Student: What is our starting design, and how does it sit on its target?
The target is a bacterial PilZ domain-containing protein: MGKKYEGPNRRKAPRIIKPIPVRYMLPLDFSGGTWEASTYDVGGGGLRIRRKDPVKEGTIAALEIALPTEVGEVDKVKTIAQVVWCHKVGEEADYSVGLKFVFPDDLALRKINRYVEKETERLKKEVNPG
The binder is a nanobody: EVQLVESGGGVVQPGGSLRLSCVASRIDLSKNVMAWYRQTPGNQRDWLATIFNEFFLFYADSVKGRFTVSRDNAKNTVYLQMNSLRPEDTALYYCRDLIDSYWGQGTLVTVSS

A model of the two together, with the target as the first chain:
Amino acid sequence: MGKKYEGPNRRKAPRIIKPIPVRYMLPLDFSGGTWEASTYDVGGGGLRIRRKDPVKEGTIAALEIALPTEVGEVDKVKTIAQVVWCHKVGEEADYSVGLKFVFPDDLALRKINRYVEKETERLKKEVNPG
Amino acid sequence: EVQLVESGGGVVQPGGSLRLSCVASRIDLSKNVMAWYRQTPGNQRDWLATIFNEFFLFYADSVKGRFTVSRDNAKNTVYLQMNSLRPEDTALYYCRDLIDSYWGQGTLVTVSS
């Protein structure tokens, strides 16, 4: 019998505000292609991006998130997300889109959470060098 | 109207394999997101796999490495290849259109010990 991994109980209030490259696919896009964006923030439950066109709340998207590693390489993780909101930002075609992760791949979520945790600790160290 | 018809269910012994098919009509699979679910009596439907395209394939941890989702756009069909089947895989299996939330009728898989 396999034992479900519980892991440390980490209630992560913080999201990190950092531009991280994301490649994504929207299923009803007649182009059939992928789009690229950078995150506004990222946390264990989701992320925000900017894009030129609106997207309907509830839309399911595939994401590939290029998480930076300690040595300047990237660790690409794939996950499914759902649009939870889309707000126009300013006068031009510029939208802020909130996405929550859904149908999580446990490994992908662990990688995202570990990155957010490490980056949070790094930022604390830079602000409070003692 | 959109129709999804699953087939390929049956009775199989533990360790065996089955391939399920889901034929779609009045929907272009190349522009859709398809998923497989399963359900046992008295329980919620469990998500198993989702296919956006050949690059974006996703699996539940319980089936990763054993199940493979694929599609054939020319036949407007999505497949679920199930290997190394276990008694706990016994369920009614559904395909689903995640865009408009259409469901098929289901196909029964029984893995008997």
């Amino acid at each position: 019998m396999g034992k479900k991994y519980e892991g440390p109980n980490r209630r992560k209030a913080p999201r990190i505000i950092k531009p991280i490259p994301v490649r994504y696919m929207l299923p009803l896009d007649f182009s059939g292609g992928t789009w690229e964006a950078s995150t506004y923030d990222v946390g264990g439950g989701g992320l925000r991006i900017r894009r030129k066109d609106p997207v309907k709340e509830g839309t399911i998207a595939a994401l590939e998130i290029a998480l930076p590693t300690e040595v300047g390489e990237v660790d690409k993780v794939k996950t499914i997300a759902q649009v939870v909101w889309c707000h126009k930002v300013g006068e031009e075609a510029d939208y802020s889109v909130g996405l929550k992760f859904v149908f999580p791949d446990d490994l992908a979520l662990r990688k995202i959470n570990r990155y957010v945790e490490k980056e949070t600790e790094r930022l604390k160290k830079e602000v409070n060098p003692g | 109207e959109v129709q999804l018809v699953e087939s390929g269910g049956g009775v199989v012994q533990p360790g065996g394999s089955l391939r399920l098919s889901c034929v779609a009509s009045r929907i272009d699979l190349s522009k859709n997101v398809m998923a497989w679910y399963r359900q046992t009596p008295g329980n919620q439907r469990d998500w198993l796999a989702t296919i956006f395209n050949e690059f974006f394939l996703f699996y539940a941890d319980s089936v990763k490495g054993r199940f493979t989702v694929s599609r054939d756009n020319a036949k407007n069909t999505v497949y679920l290849q199930m290997n190394s089947l276990r008694p706990e895989d016994t369920a009614l299996y559904y395909c689903r259109d995640l865009i408009d939330s259409y469901w098929g009728q289901g196909t029964l898989v029984t893995v008997s010990s």

Tutor: Every structure and change in binding here is a prediction, not a measurement. Numbering is sequential along each chain, without an antibody scheme.

The binder's CDR2 lies against target strands. Its Phe52, Phe56 and Phe58 cover a largely hydrophobic patch including the target's Met25, Ala62 and Ile80. From CDR1 and CDR3, Val33 and Ile99 meet the target's Pro27. In the framework, Trp47 touches target Phe103, and Lys64 forms a salt bridge with target Asp105.

Student: Each trial mutates the incumbent, the best binder so far. Does T50L+F55N make a better one?

Tutor: No, it is predicted to be poorer, with no reliable pose. In CDR2, Thr50 touches target Ile80, while Phe55 rests against the target's Arg23, Glu64 and Lys78. Enlarging the first or shrinking the second could disturb that packing.

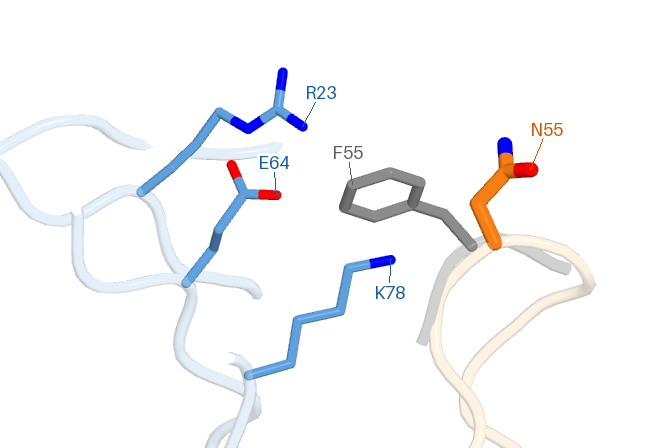
F55N, overlaid on the incumbent's pose, with the old side chain gray, the new one orange and target Arg23, Glu64 and Lys78 blue. Throughout, dashed lines are the polar contacts of just the one model drawn; some don't hold up in repeat predictions, and the text doesn't count them.

Student: Rate F56H: does it help, hurt or do nothing?

Tutor: It hurts predicted binding greatly, leaving the pose uncertain. Phe56 lies across the target's Met25, Ala62, Leu63, Glu64 and Lys78. Histidine is smaller and more polar, and probably covers that surface poorly.

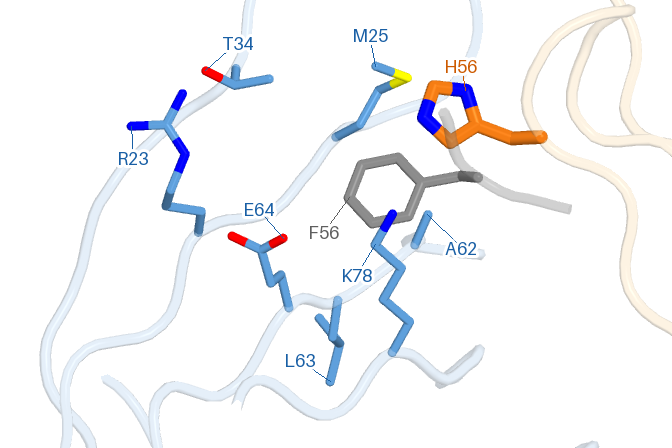
F56H with target residues including Met25, Ala62 and Lys78.

Student: How does K31R+F58Y look for binding?

Tutor: Very poor: predicted binding drops sharply, and no clear pose emerges. Lys31 in CDR1 only grazes the target, whereas Phe58 nestles against target Ala62 and Lys78 through Ile80. A hydroxyl might fit badly there, but this trial cannot separate the mutations.

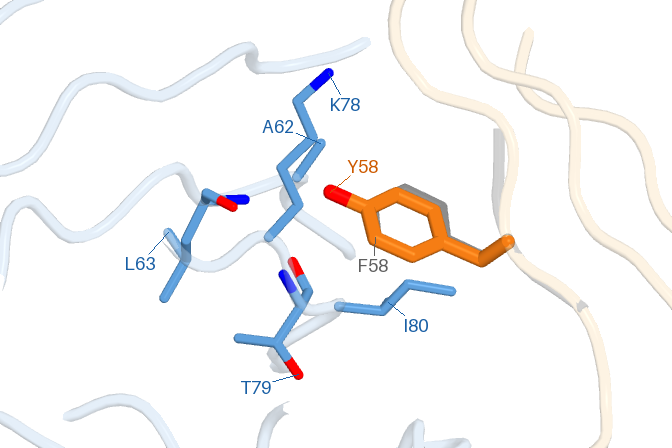
F58Y, overlaid on the incumbent's pose, near target Ala62, Thr79 and Ile80.

Student: Is the K31T version better than the incumbent?

Tutor: No, they are predicted to be on par. Where lysine brushes a target loop, threonine settles against target Leu28 with a hydrogen bond between backbones. The added contact brings no evident gain, so we keep Lys31.

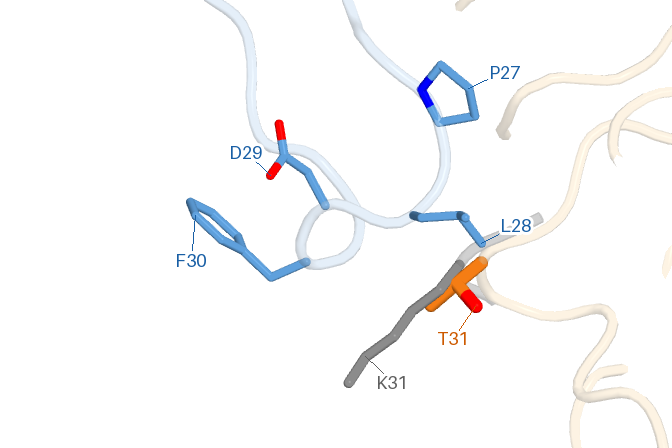
K31T beside target Pro27, Leu28 and Phe30.

Student: What is your rating of N53K?

Tutor: It hurts severely in the prediction, with no dependable placement. Asn53 in CDR2 leans on target Met25, and a long, charged side chain may be hard to accommodate beside that nonpolar neighbor.

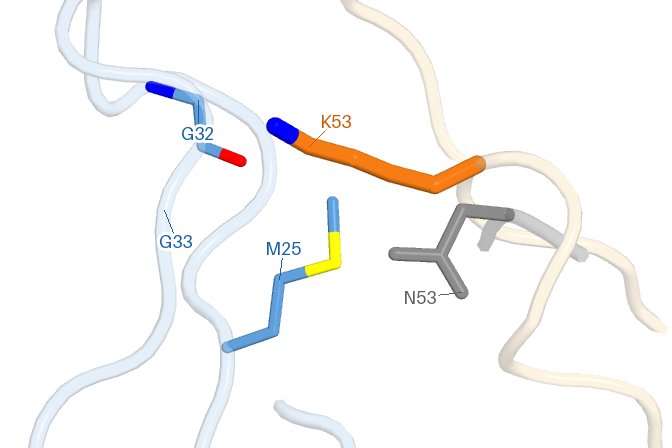
N53K, overlaid on the incumbent's pose, near target Met25, Gly32 and Gly33.

Student: How does L98D look?

Tutor: Unremarkable, with predicted binding about unchanged. Leu98 in CDR3 just reaches target Phe103. Aspartate makes no lasting contact, and the binder's Thr50 loses its hold on target Ile80. Apparently the leucine contributes little in this design, though it stays.

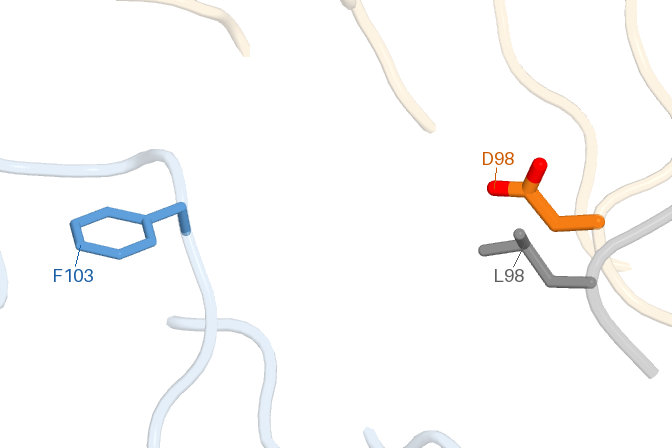
L98D near target Phe103.

Student: Does T50F+I99W beat the incumbent?

Tutor: No, it is expected to bind less well, and its pose is unresolved. Thr50 meets target Ile80, and Ile99 meets target Pro27 and Leu28. Either new ring could crowd its spot.

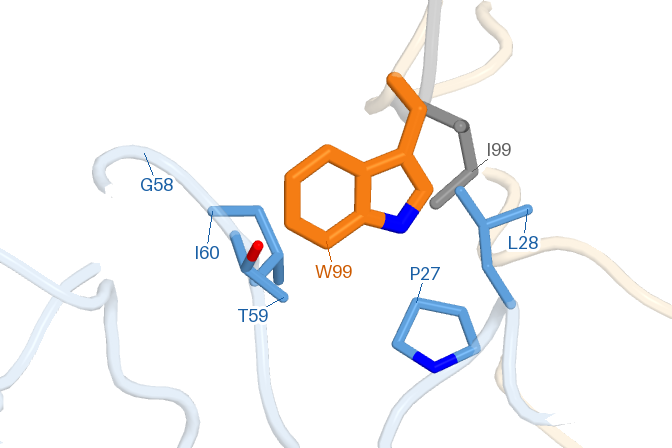
I99W, overlaid on the incumbent's pose, near target Pro27, Leu28 and Ile60.

Student: Does N53A help or hurt?

Tutor: It hurts predicted binding, though less than lysine, and the pose is again doubtful. Alanine may give up asparagine's packing on target Met25, so avoiding charge seems insufficient.

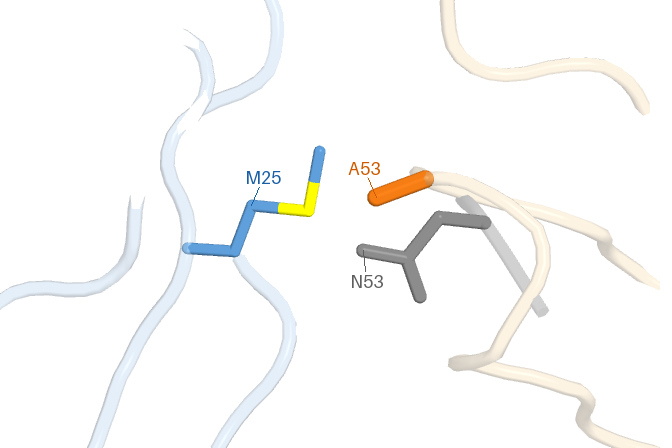
N53A, overlaid on the incumbent's pose, beside target Met25.

Student: What is the outlook for F52Y?

Tutor: Very poor; modelled binding deteriorates badly, with no trustworthy pose. Phe52 sits on the target's Ile60, Ala61, Ala62 and Ile80. Tyrosine adds only a hydroxyl, which may find neither room nor a hydrogen-bond partner among these nonpolar residues.

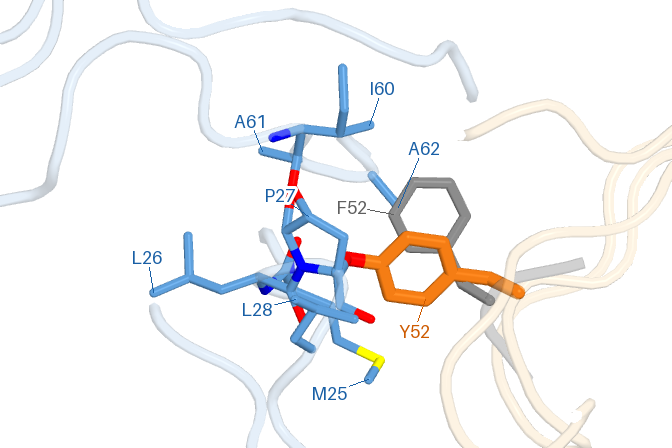
F52Y with target residues including Ile60, Ala61 and Ala62.

Student: Is F52G+F56Y an improvement?

Tutor: No, it is predicted to be far poorer and finds no convincing position. Both phenylalanines cover the patch around target Ala62. Glycine removes one ring and tyrosine makes the other more polar, so either could be costly.

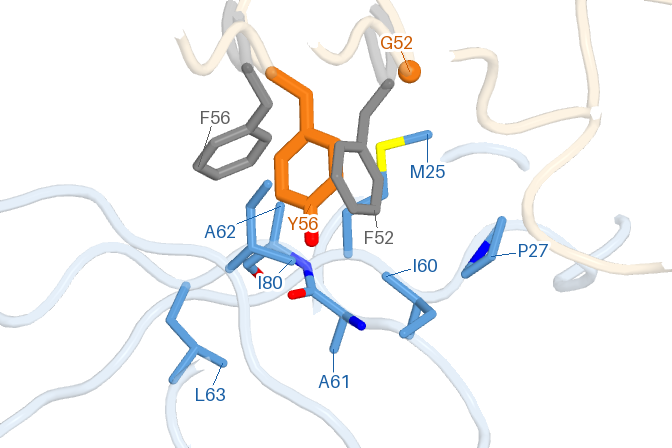
F52G+F56Y, overlaid on the incumbent's pose, near target Met25, Ala62 and Ile80.

Student: How do you rate K31R alone?

Tutor: Neutral, by prediction, so Lys31 remains. Arginine turns lysine's glancing contact into packing on target Phe30, without clear benefit. That suggests F58Y caused the loss when the two were paired.

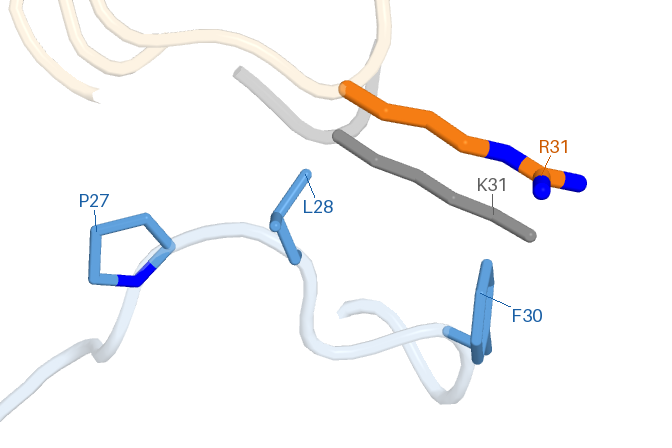
K31R beside target Pro27, Leu28 and Phe30.

Student: How does F55Y look?

Tutor: Promising: predicted binding improves, and this becomes the incumbent. Tyrosine gives up packing on target Arg23 but keeps the packing and backbone hydrogen bond with target Lys78. It also now hydrogen-bonds to target Glu64. Unlike position 52, this spot offers a hydroxyl a polar partner, which may explain the gain.

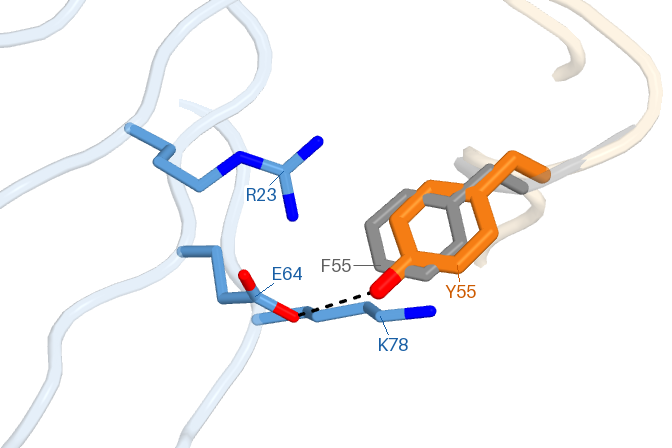
F55Y among target Arg23, Glu64 and Lys78.

Student: Does Y55E+F58E bind better than this incumbent?

Tutor: No, far worse in the prediction, with no settled pose. It replaces both the tyrosine bonded to target Glu64 and the ring covering target Ala62 and Ile80. Charge on that hydrophobic patch is a plausible cause, but neither mutation is isolated.

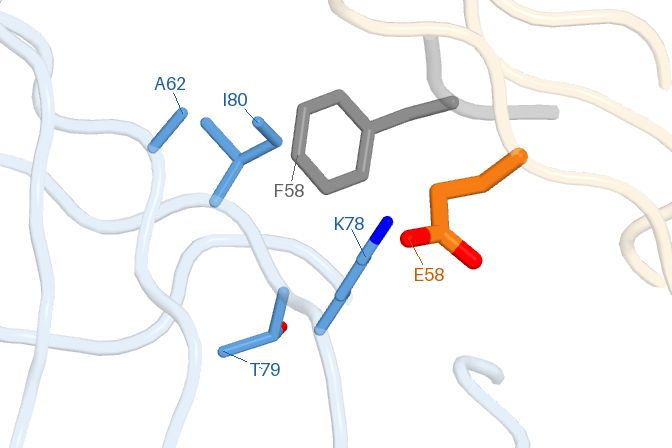
F58E near target Ala62, Lys78, Thr79 and Ile80.

Student: Your rating for F56Y+I99F?

Tutor: It hurts predicted binding heavily, and the placement is unclear. Phe56 gains a hydroxyl near target Met25 and Ala62, while Ile99 becomes a ring beside target Pro27 and Leu28. Both losing variants with Tyr56 carry another mutation, so its share is unknown.

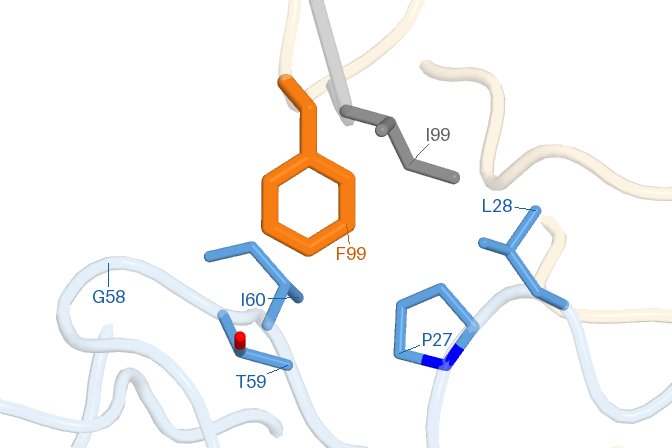
I99F, overlaid on the incumbent's pose, near target Pro27, Leu28 and Ile60.

Student: How does N53D look?

Tutor: Very poor, with much weaker predicted binding and no firm pose. Aspartate is about asparagine's size but carries a charge. Together with the lysine and alanine results, this suggests the spot beside target Met25 suits a neutral side chain of asparagine's shape.

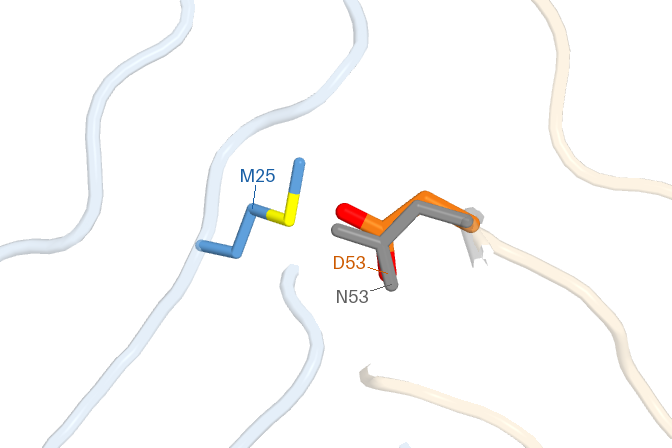
N53D beside target Met25.

Student: Is T50Y the better binder?

Tutor: No, it is computed to be much poorer, without a credible pose. Tyrosine probably overfills the space where threonine meets target Ile80. The earlier losses with leucine and phenylalanine fit that reading, although both came with other mutations.

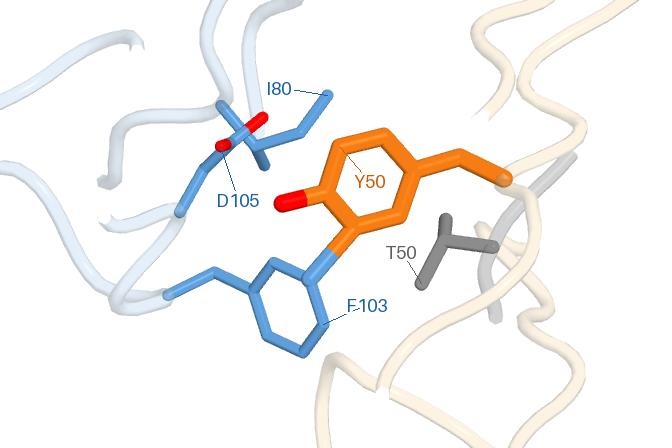
T50Y near target Ile80, Phe103 and Asp105.

Student: Does F56W help, hurt or leave things level?

Tutor: It helps predicted binding greatly and becomes the incumbent. Tryptophan keeps the contacts with target Met25, Ala62, Glu64 and Lys78, and reaches target Leu63, which Phe56 no longer touches once Tyr55 is present. Its broad ring probably covers the patch more fully, the reverse of histidine.

Elsewhere, the binder's Arg96 and Leu98 now pack against target Tyr5, with Leu98 adding a backbone hydrogen bond. The binder's Tyr55 loses its bond to target Glu64 and its packing on target Lys78, so the gain may reflect a wider rearrangement.

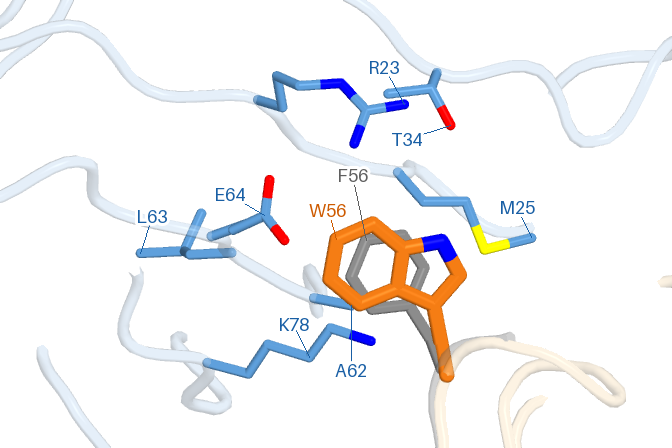
F56W with target residues including Met25, Ala62, Leu63 and Lys78.

Student: How does Y55E+L98M look?

Tutor: Promising: predicted binding improves, and both mutations are carried forward. Glu55 retains the backbone hydrogen bond to target Lys78 and adds a salt bridge with target Arg23. Met98 preserves leucine's contacts with target Tyr5 and Phe103, and the binder's Asp61 gains a hydrogen bond to the backbone of target Asp106.

The salt bridge is an appealing explanation, but neither mutation can be credited alone. Glu55's presence here also points toward F58E as the earlier problem, though the background differs.

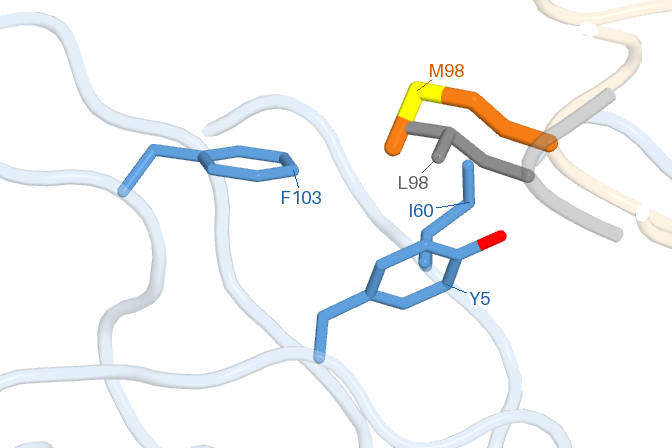
L98M among target Tyr5, Ile60 and Phe103.

Student: Which design is best overall?

Tutor: This last one, which differs from the start by F55E+F56W+L98M. It has a confidently modelled interface and is predicted to bind far better than the original.
Its sequence is: EVQLVESGGGVVQPGGSLRLSCVASRIDLSKNVMAWYRQTPGNQRDWLATIFNEEWLFYADSVKGRFTVSRDNAKNTVYLQMNSLRPEDTALYYCRDMIDSYWGQGTLVTVSS

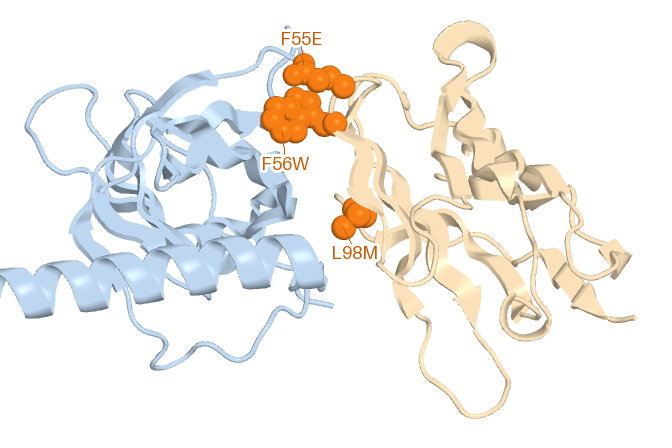
The final complex, with the target pale blue, the binder pale orange and the side chains that differ from the start as orange spheres.

Student: So what does this target want from a binder?

Tutor: The predictions favor an aromatic CDR2 core over the target's Met25, Ile60, Ala62 and Ile80: phenylalanine at binder positions 52 and 58, and tryptophan at 56. Beside it, they favor small Thr50 and neutral Asn53.

Binder position 55 faces charged residues and can use polarity, with tyrosine reaching target Glu64 or glutamate reaching target Arg23. In the Trp56 designs, leucine or methionine at binder position 98 packs against target Tyr5 and Phe103. Binder position 31 accepts lysine, arginine or threonine about equally.

The predictions argue against a hydroxyl at binder position 52, histidine at 56, charge or trimming at 53, and bulk at 50. Less certainly, since these appear only in pairs, they also disfavor tyrosine or glutamate at 58 and aromatic rings at 99.